Scientist: What surface of bacterial glyoxal reductase does this nanobody cover?

The target: MDEKKRAEIKNALAKHVDKISKACENSLKRLGTDYLDLYLLHWRGRIPLEETIEGMEKLREEGKILRWGVSNFDTADMEELWNTSSGKNCMTNQVLYHLGSRGIDFVLLPWQREHNMPIMAYSPLAQGGSLRSQLLNDPAIDDIADKYNVQPLQIALAWTIRSNKVIAIPKAVQDEHVLANAEAATIEFTEEDLSRIDQVFPNPTRKMPLDII

The starting nanobody: EVQLVESGGGVVQPGGSLRLSCAASGFTISGAPTYWYRQAAGIERELIAAIYDDGSTYYVDSVKGRFTISRDNSENTMYLQMNSLRAEDTGLYYCARPESPFIVLGRPLEDHLSWGQGTLVTVSS

Colleague: Numbering each chain sequentially, the binder's CDR3 lies along target L38 to W43 and against neighbouring helices. CDR1 also meets W43, while CDR2 covers target I212 and I213. All structures and binding effects here are computed, so experiments might disagree.

Scientist: Each step mutates the incumbent, the best design so far. What about L109T, in CDR3?

Colleague: The leucine grazes target H42 and Y122. The mutation is predicted to weaken binding. No reliable pose emerges, and such faint contacts hardly explain the loss.

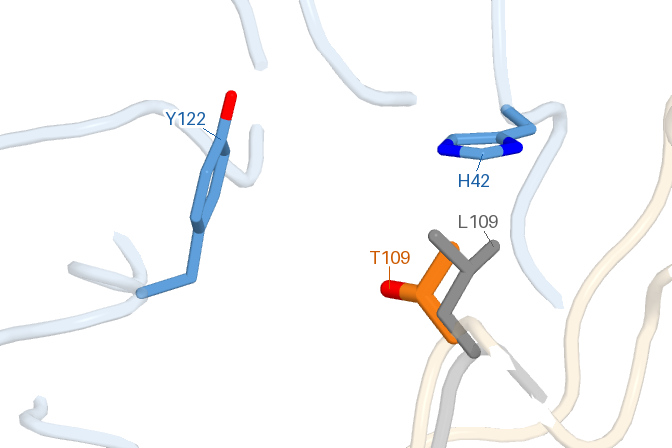
L109T is shown with target H42 and Y122, the old side chain gray, the new orange and target residues blue. In every panel, a dashed line is a polar contact in that particular model; some don't hold up in repeat predictions, and the text doesn't count them.

Scientist: And S100T with I103Y?

Colleague: In CDR3, S100 brushes target A23 and W43, while I103 pairs its backbone with target L40 and packs against L40 and H42. Computed binding goes down, leaving the pose uncertain. Tyrosine may be too bulky, but either mutation could be responsible.

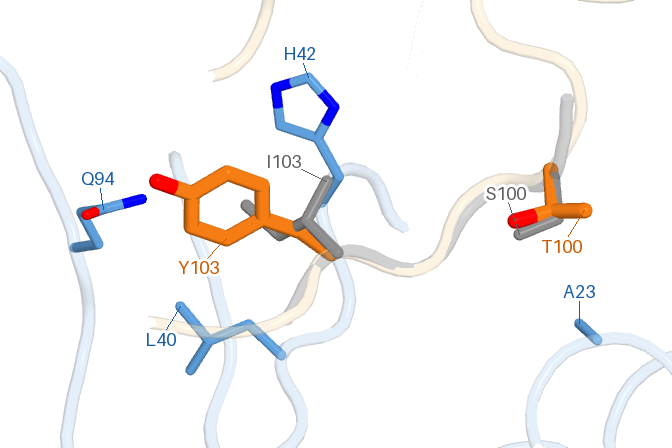
S100T and I103Y appear with target A23, L40, H42 and Q94.

Scientist: What does R107P do?

Colleague: This CDR3 arginine rests against target L31. The variant is expected to be a much weaker binder, with no dependable pose. Proline probably distorts the loop as well as removing the long side chain.

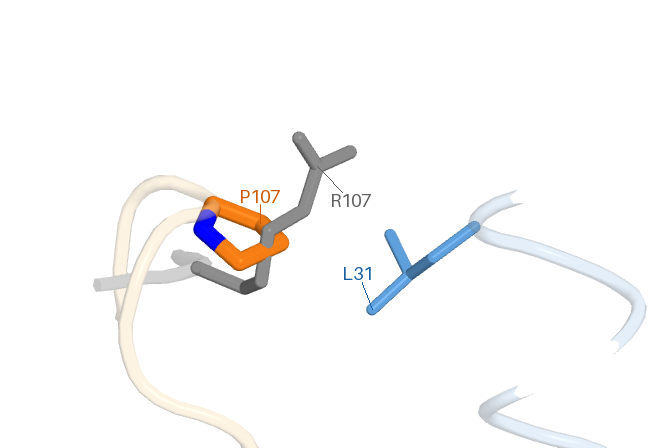
R107P appears beside target L31.

Scientist: How about I103S alone?

Colleague: It replaces the isoleucine lying against target L40 and H42, and is predicted to be damaging. The new contacts are uncertain, but small, polar serine probably cannot supply the same hydrophobic packing.

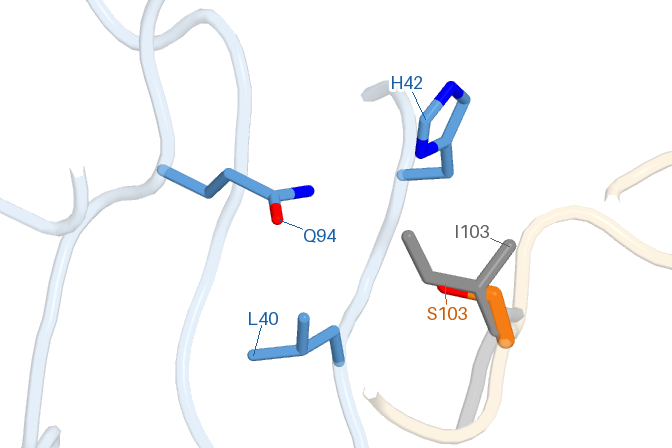
I103S appears with target L40, H42 and Q94.

Scientist: And I103V together with P101L?

Colleague: Binder P101 hydrogen-bonds backbone to backbone with target H42 and leans on W43, beside the isoleucine's site. The pair is predicted to weaken binding, and its placement is unclear. Lost loop rigidity or reduced packing could account for that.

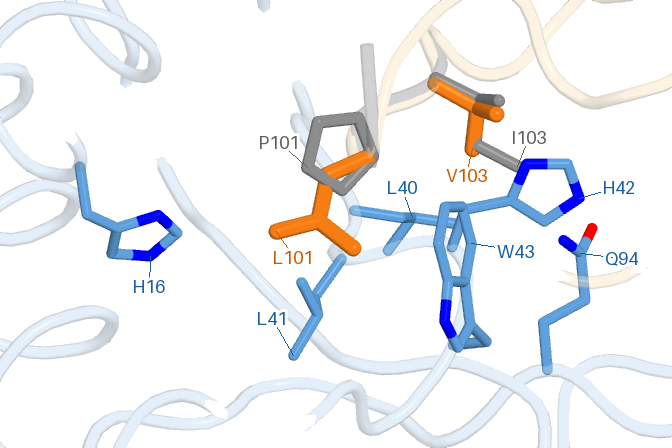
P101L and I103V appear with target L40, L41, H42 and W43.

Scientist: What happens with D53R, in CDR2?

Colleague: The aspartate only skims target W43 and G45. Computed binding goes down sharply, with no trustworthy pose. Those light contacts explain little, though a positive charge may be unwelcome near target R44 and R46.

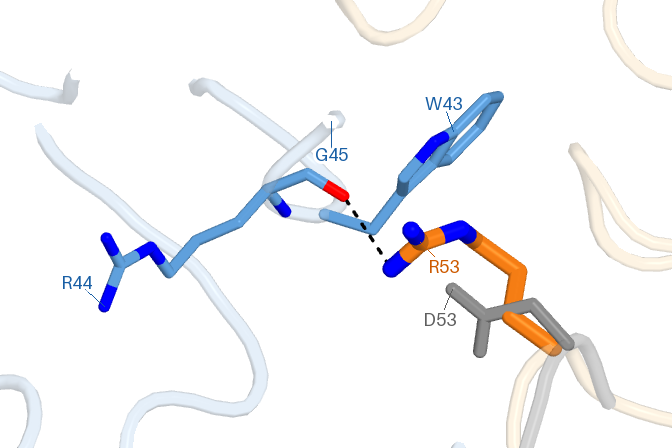
D53R appears with target W43, R44 and G45.

Scientist: And F102E, in CDR3?

Colleague: The phenylalanine sits among target I20, Y39, L41, T52 and M56. The mutation is predicted to be severely damaging. No convincing pose remains, probably because burying a charge in this largely hydrophobic pocket is costly.

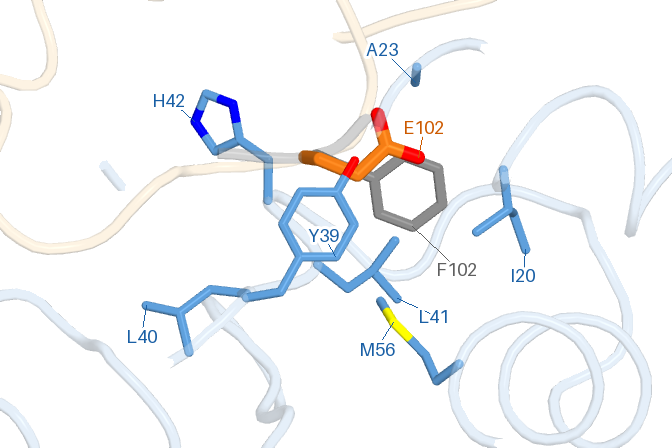
F102E appears with target I20, Y39, L41 and M56.

Scientist: What about combining D53I and I103F?

Colleague: The aspartate borders target W43 and G45, and the isoleucine covers L40 and H42. This is expected to be a weaker binder, so the start remains the incumbent. With the pose unresolved, lost charge and crowding by the ring are both plausible causes.

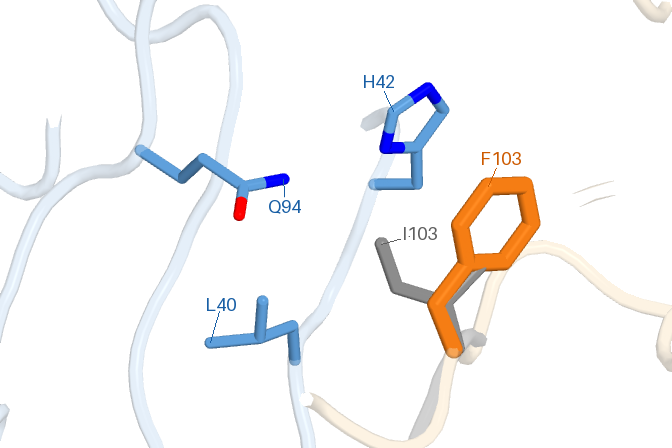
I103F appears with target L40, H42 and Q94.

Scientist: How does H112S fare?

Colleague: This CDR3 histidine has no lasting target contact. Computed binding goes up, and H112S joins the incumbent. Serine makes no steady contact either. Binder D61 loses its hydrogen bond to target S130, binder E99 its salt bridge to target R30, and binder F102 its packing against target T52. The contacts don't explain the gain.

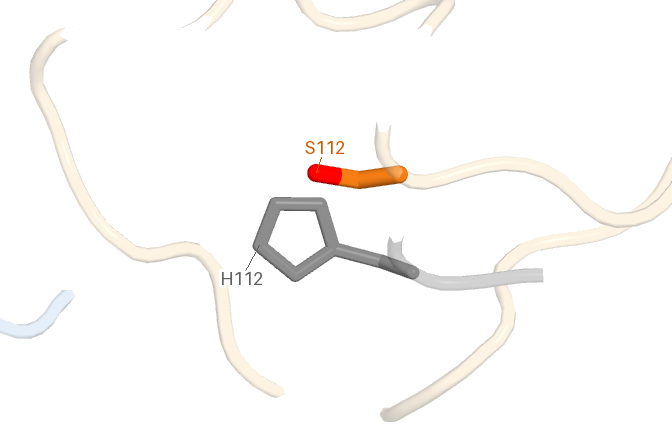
H112S appears with no target residue close enough to draw.

Scientist: And S56R, in CDR2?

Colleague: The serine doesn't consistently reach the target. The mutation is predicted to be advantageous and is kept. Arginine lightly touches target D74 and L210, while binder Y58, I103 and L109 gain packing against target I212, L40 and H42, respectively. Its reach and attraction to D74 may help.

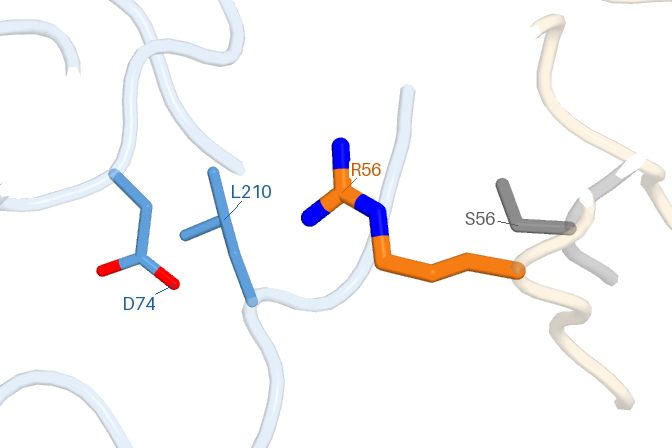
S56R appears with target D74 and L210.

Scientist: What if that position then changes by R56F?

Colleague: That replaces the arginine at the edge of target D74 and L210. It is predicted to weaken binding greatly, so arginine stays. The pose is unreliable, but a rigid, nonpolar ring may suit this partly polar spot less than either serine or arginine.

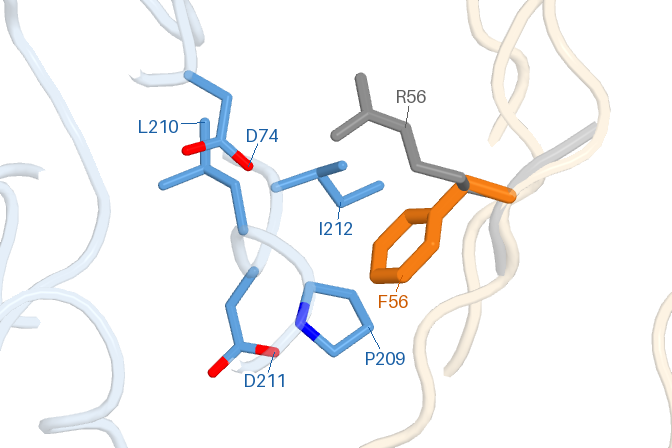
R56F is laid onto the earlier design's pose, with target D74, L210, D211 and I212.

Scientist: What about a step pairing G31N with L105A?

Colleague: G31, in CDR1, has no stable contact. L105, in CDR3, pairs its backbone with target L38 and packs against L38, M120 and I169. The variant is expected to be a much stronger binder and becomes the incumbent. The asparagine hydrogen-bonds to target R46, while the alanine keeps the backbone bond and touches target L38 and L40. Binder E99 regains its salt bridge with target R30. The new hydrogen bond, an easier fit for alanine, or both may contribute.

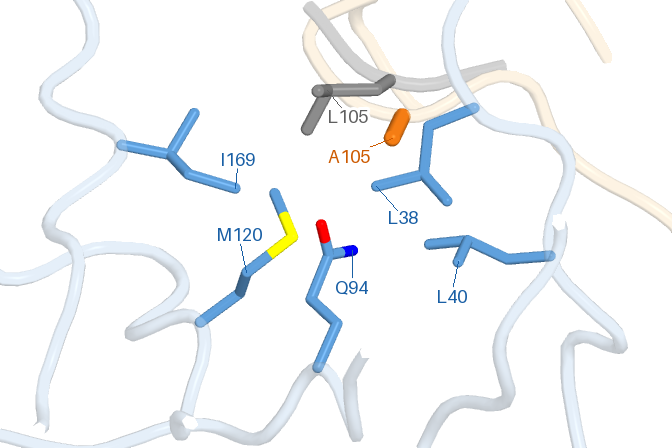
L105A appears with target L38, L40, M120 and I169.

Scientist: And D54T?

Colleague: This CDR2 aspartate has no persistent partner on the target. Computed binding stays about level, and the incumbent stands. Threonine finds no partner either, which may explain the tolerance, although binder Y58 loses contact with target L96.

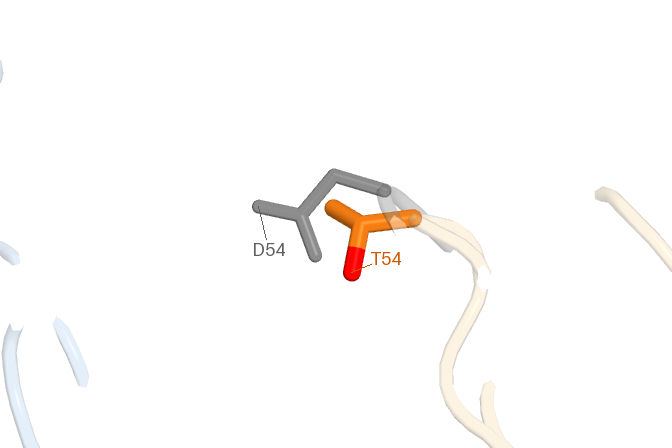
D54T appears with no target residue within drawing range.

Scientist: How do Y52G and P101F fare together?

Colleague: In the incumbent, Y52 lies against target W43 and I212 and hydrogen-bonds to N72, while the proline meets target H42 and W43. The pair is predicted to be tolerated but isn't adopted. Glycine scarcely reaches I212. Phenylalanine keeps the backbone bond to H42 and contacts target H16, L41, W43 and G45, while binder Y58 and P98 gain packing against target D211 and H42, respectively. These gains may offset the lost tyrosine.

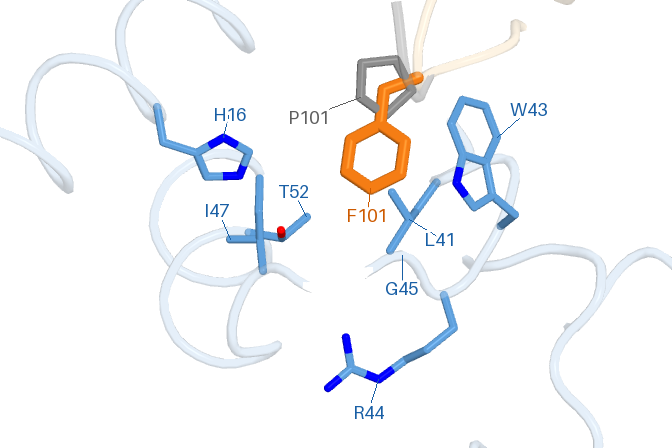
P101F appears with target H16, L41, W43 and G45.

Scientist: And Y58F with P98Y?

Colleague: Y58, in CDR2, rests on target L96 and I213, and P98, in CDR3, on target W43. Computed binding goes down, so neither is kept. Binder F58 only grazes target I212, while the new tyrosine hydrogen-bonds to target H42 and packs against H42 and W43. Binder P101 and L109 pick up target L41 and Y122, respectively, but the salt bridge to target R30 disappears. The losses may outweigh the additions, though neither mutation can be singled out.

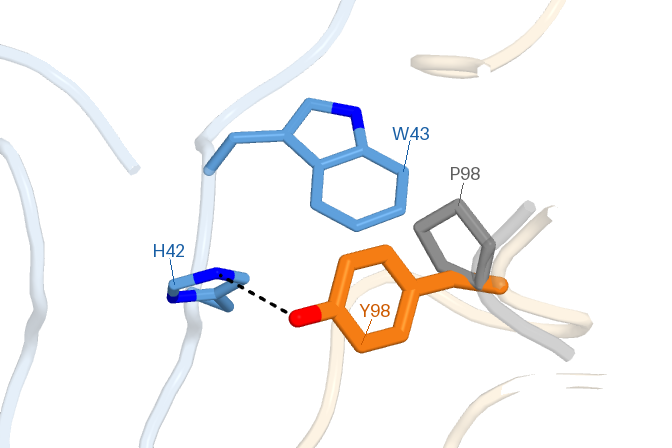
P98Y appears with target H42 and W43.

Scientist: What does Y58W do alone?

Colleague: It replaces that same tyrosine against target L96 and I213. Predicted binding is essentially unchanged, and tyrosine stays. Tryptophan just brushes target I212, suggesting the tyrosine's exact packing is dispensable.

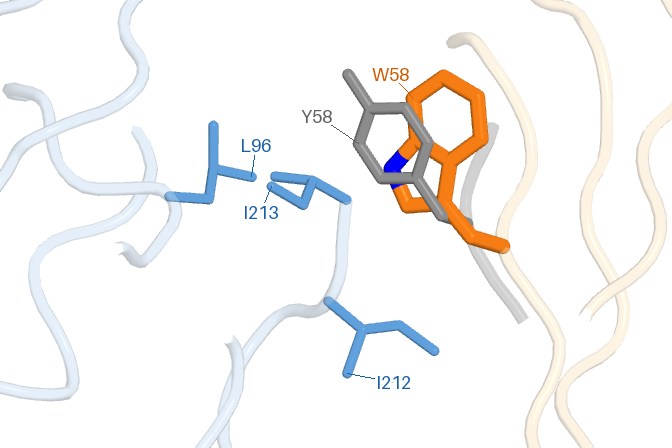
Y58W appears with target L96, I212 and I213.

Scientist: And A32G, in CDR1?

Colleague: The alanine sits against target W43. The mutation is predicted to be tolerated, without displacing the incumbent. Glycine hardly meets W43, binder D61 gains packing against target S130, and binder Y58 leaves target L96. The methyl group probably contributes little.

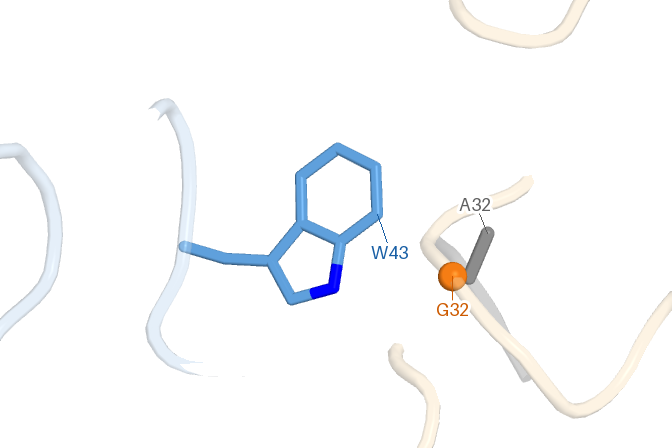
A32G appears beside target W43.

Scientist: What about Y35F with R56K?

Colleague: Y35, in CDR1, skims target H42 and I213. The incumbent's R56 now hydrogen-bonds to the backbone of target L210 and lies against I212. Computed binding holds about steady, and neither mutation is retained. Phenylalanine grazes H42, while lysine keeps the I212 packing without the hydrogen bond. A long, positive side chain may be enough there.

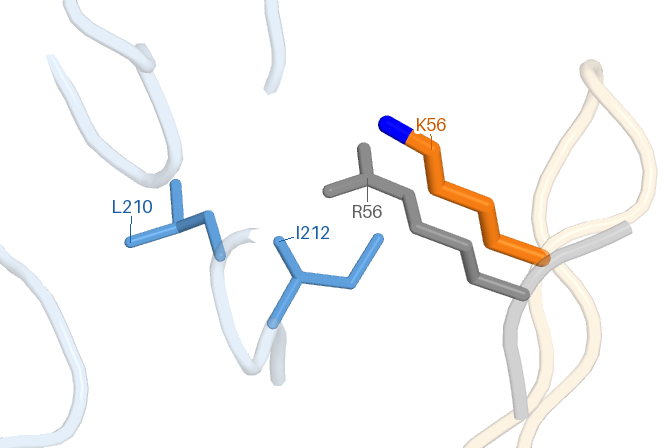
R56K appears with target L210 and I212.

Scientist: Which design is best overall?

Colleague: The one carrying G31N, S56R, L105A and H112S. It is expected to be a much stronger binder than the start, and its interface is modelled with confidence.

Its sequence: EVQLVESGGGVVQPGGSLRLSCAASGFTISNAPTYWYRQAAGIERELIAAIYDDGRTYYVDSVKGRFTISRDNSENTMYLQMNSLRAEDTGLYYCARPESPFIVAGRPLEDSLSWGQGTLVTVSS

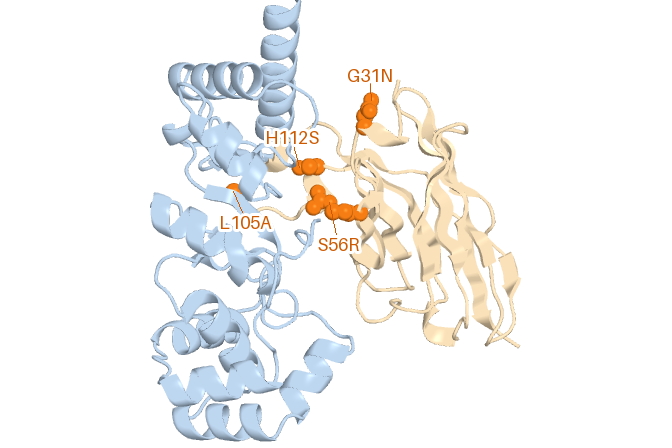
The final complex shows the target in pale blue and the binder in pale orange, with side chains that differ from the start as orange spheres.

Scientist: So what does this target want from a binder?

Colleague: The predictions favor a CDR3 whose backbone at 101, 103 and 105 pairs with target H42, L40 and L38. They favor hydrophobic side chains along that stretch: phenylalanine in the pocket at 102, isoleucine at 103 and the unvaried valine at 104. Around it, binder P33, Y52 and P98 cover target W43, and binder E99 pairs with target R30.

They also favor a long, positive residue at binder position 56, serine over histidine at 112 for unclear reasons, and, as a pair, asparagine at 31 with alanine at 105. Binder positions 32, 54 and 58 allow some variation. The changes to avoid, by these predictions, are negative charge at 102, serine at 103, proline at 107, threonine at 109, arginine at 53 and phenylalanine at 56.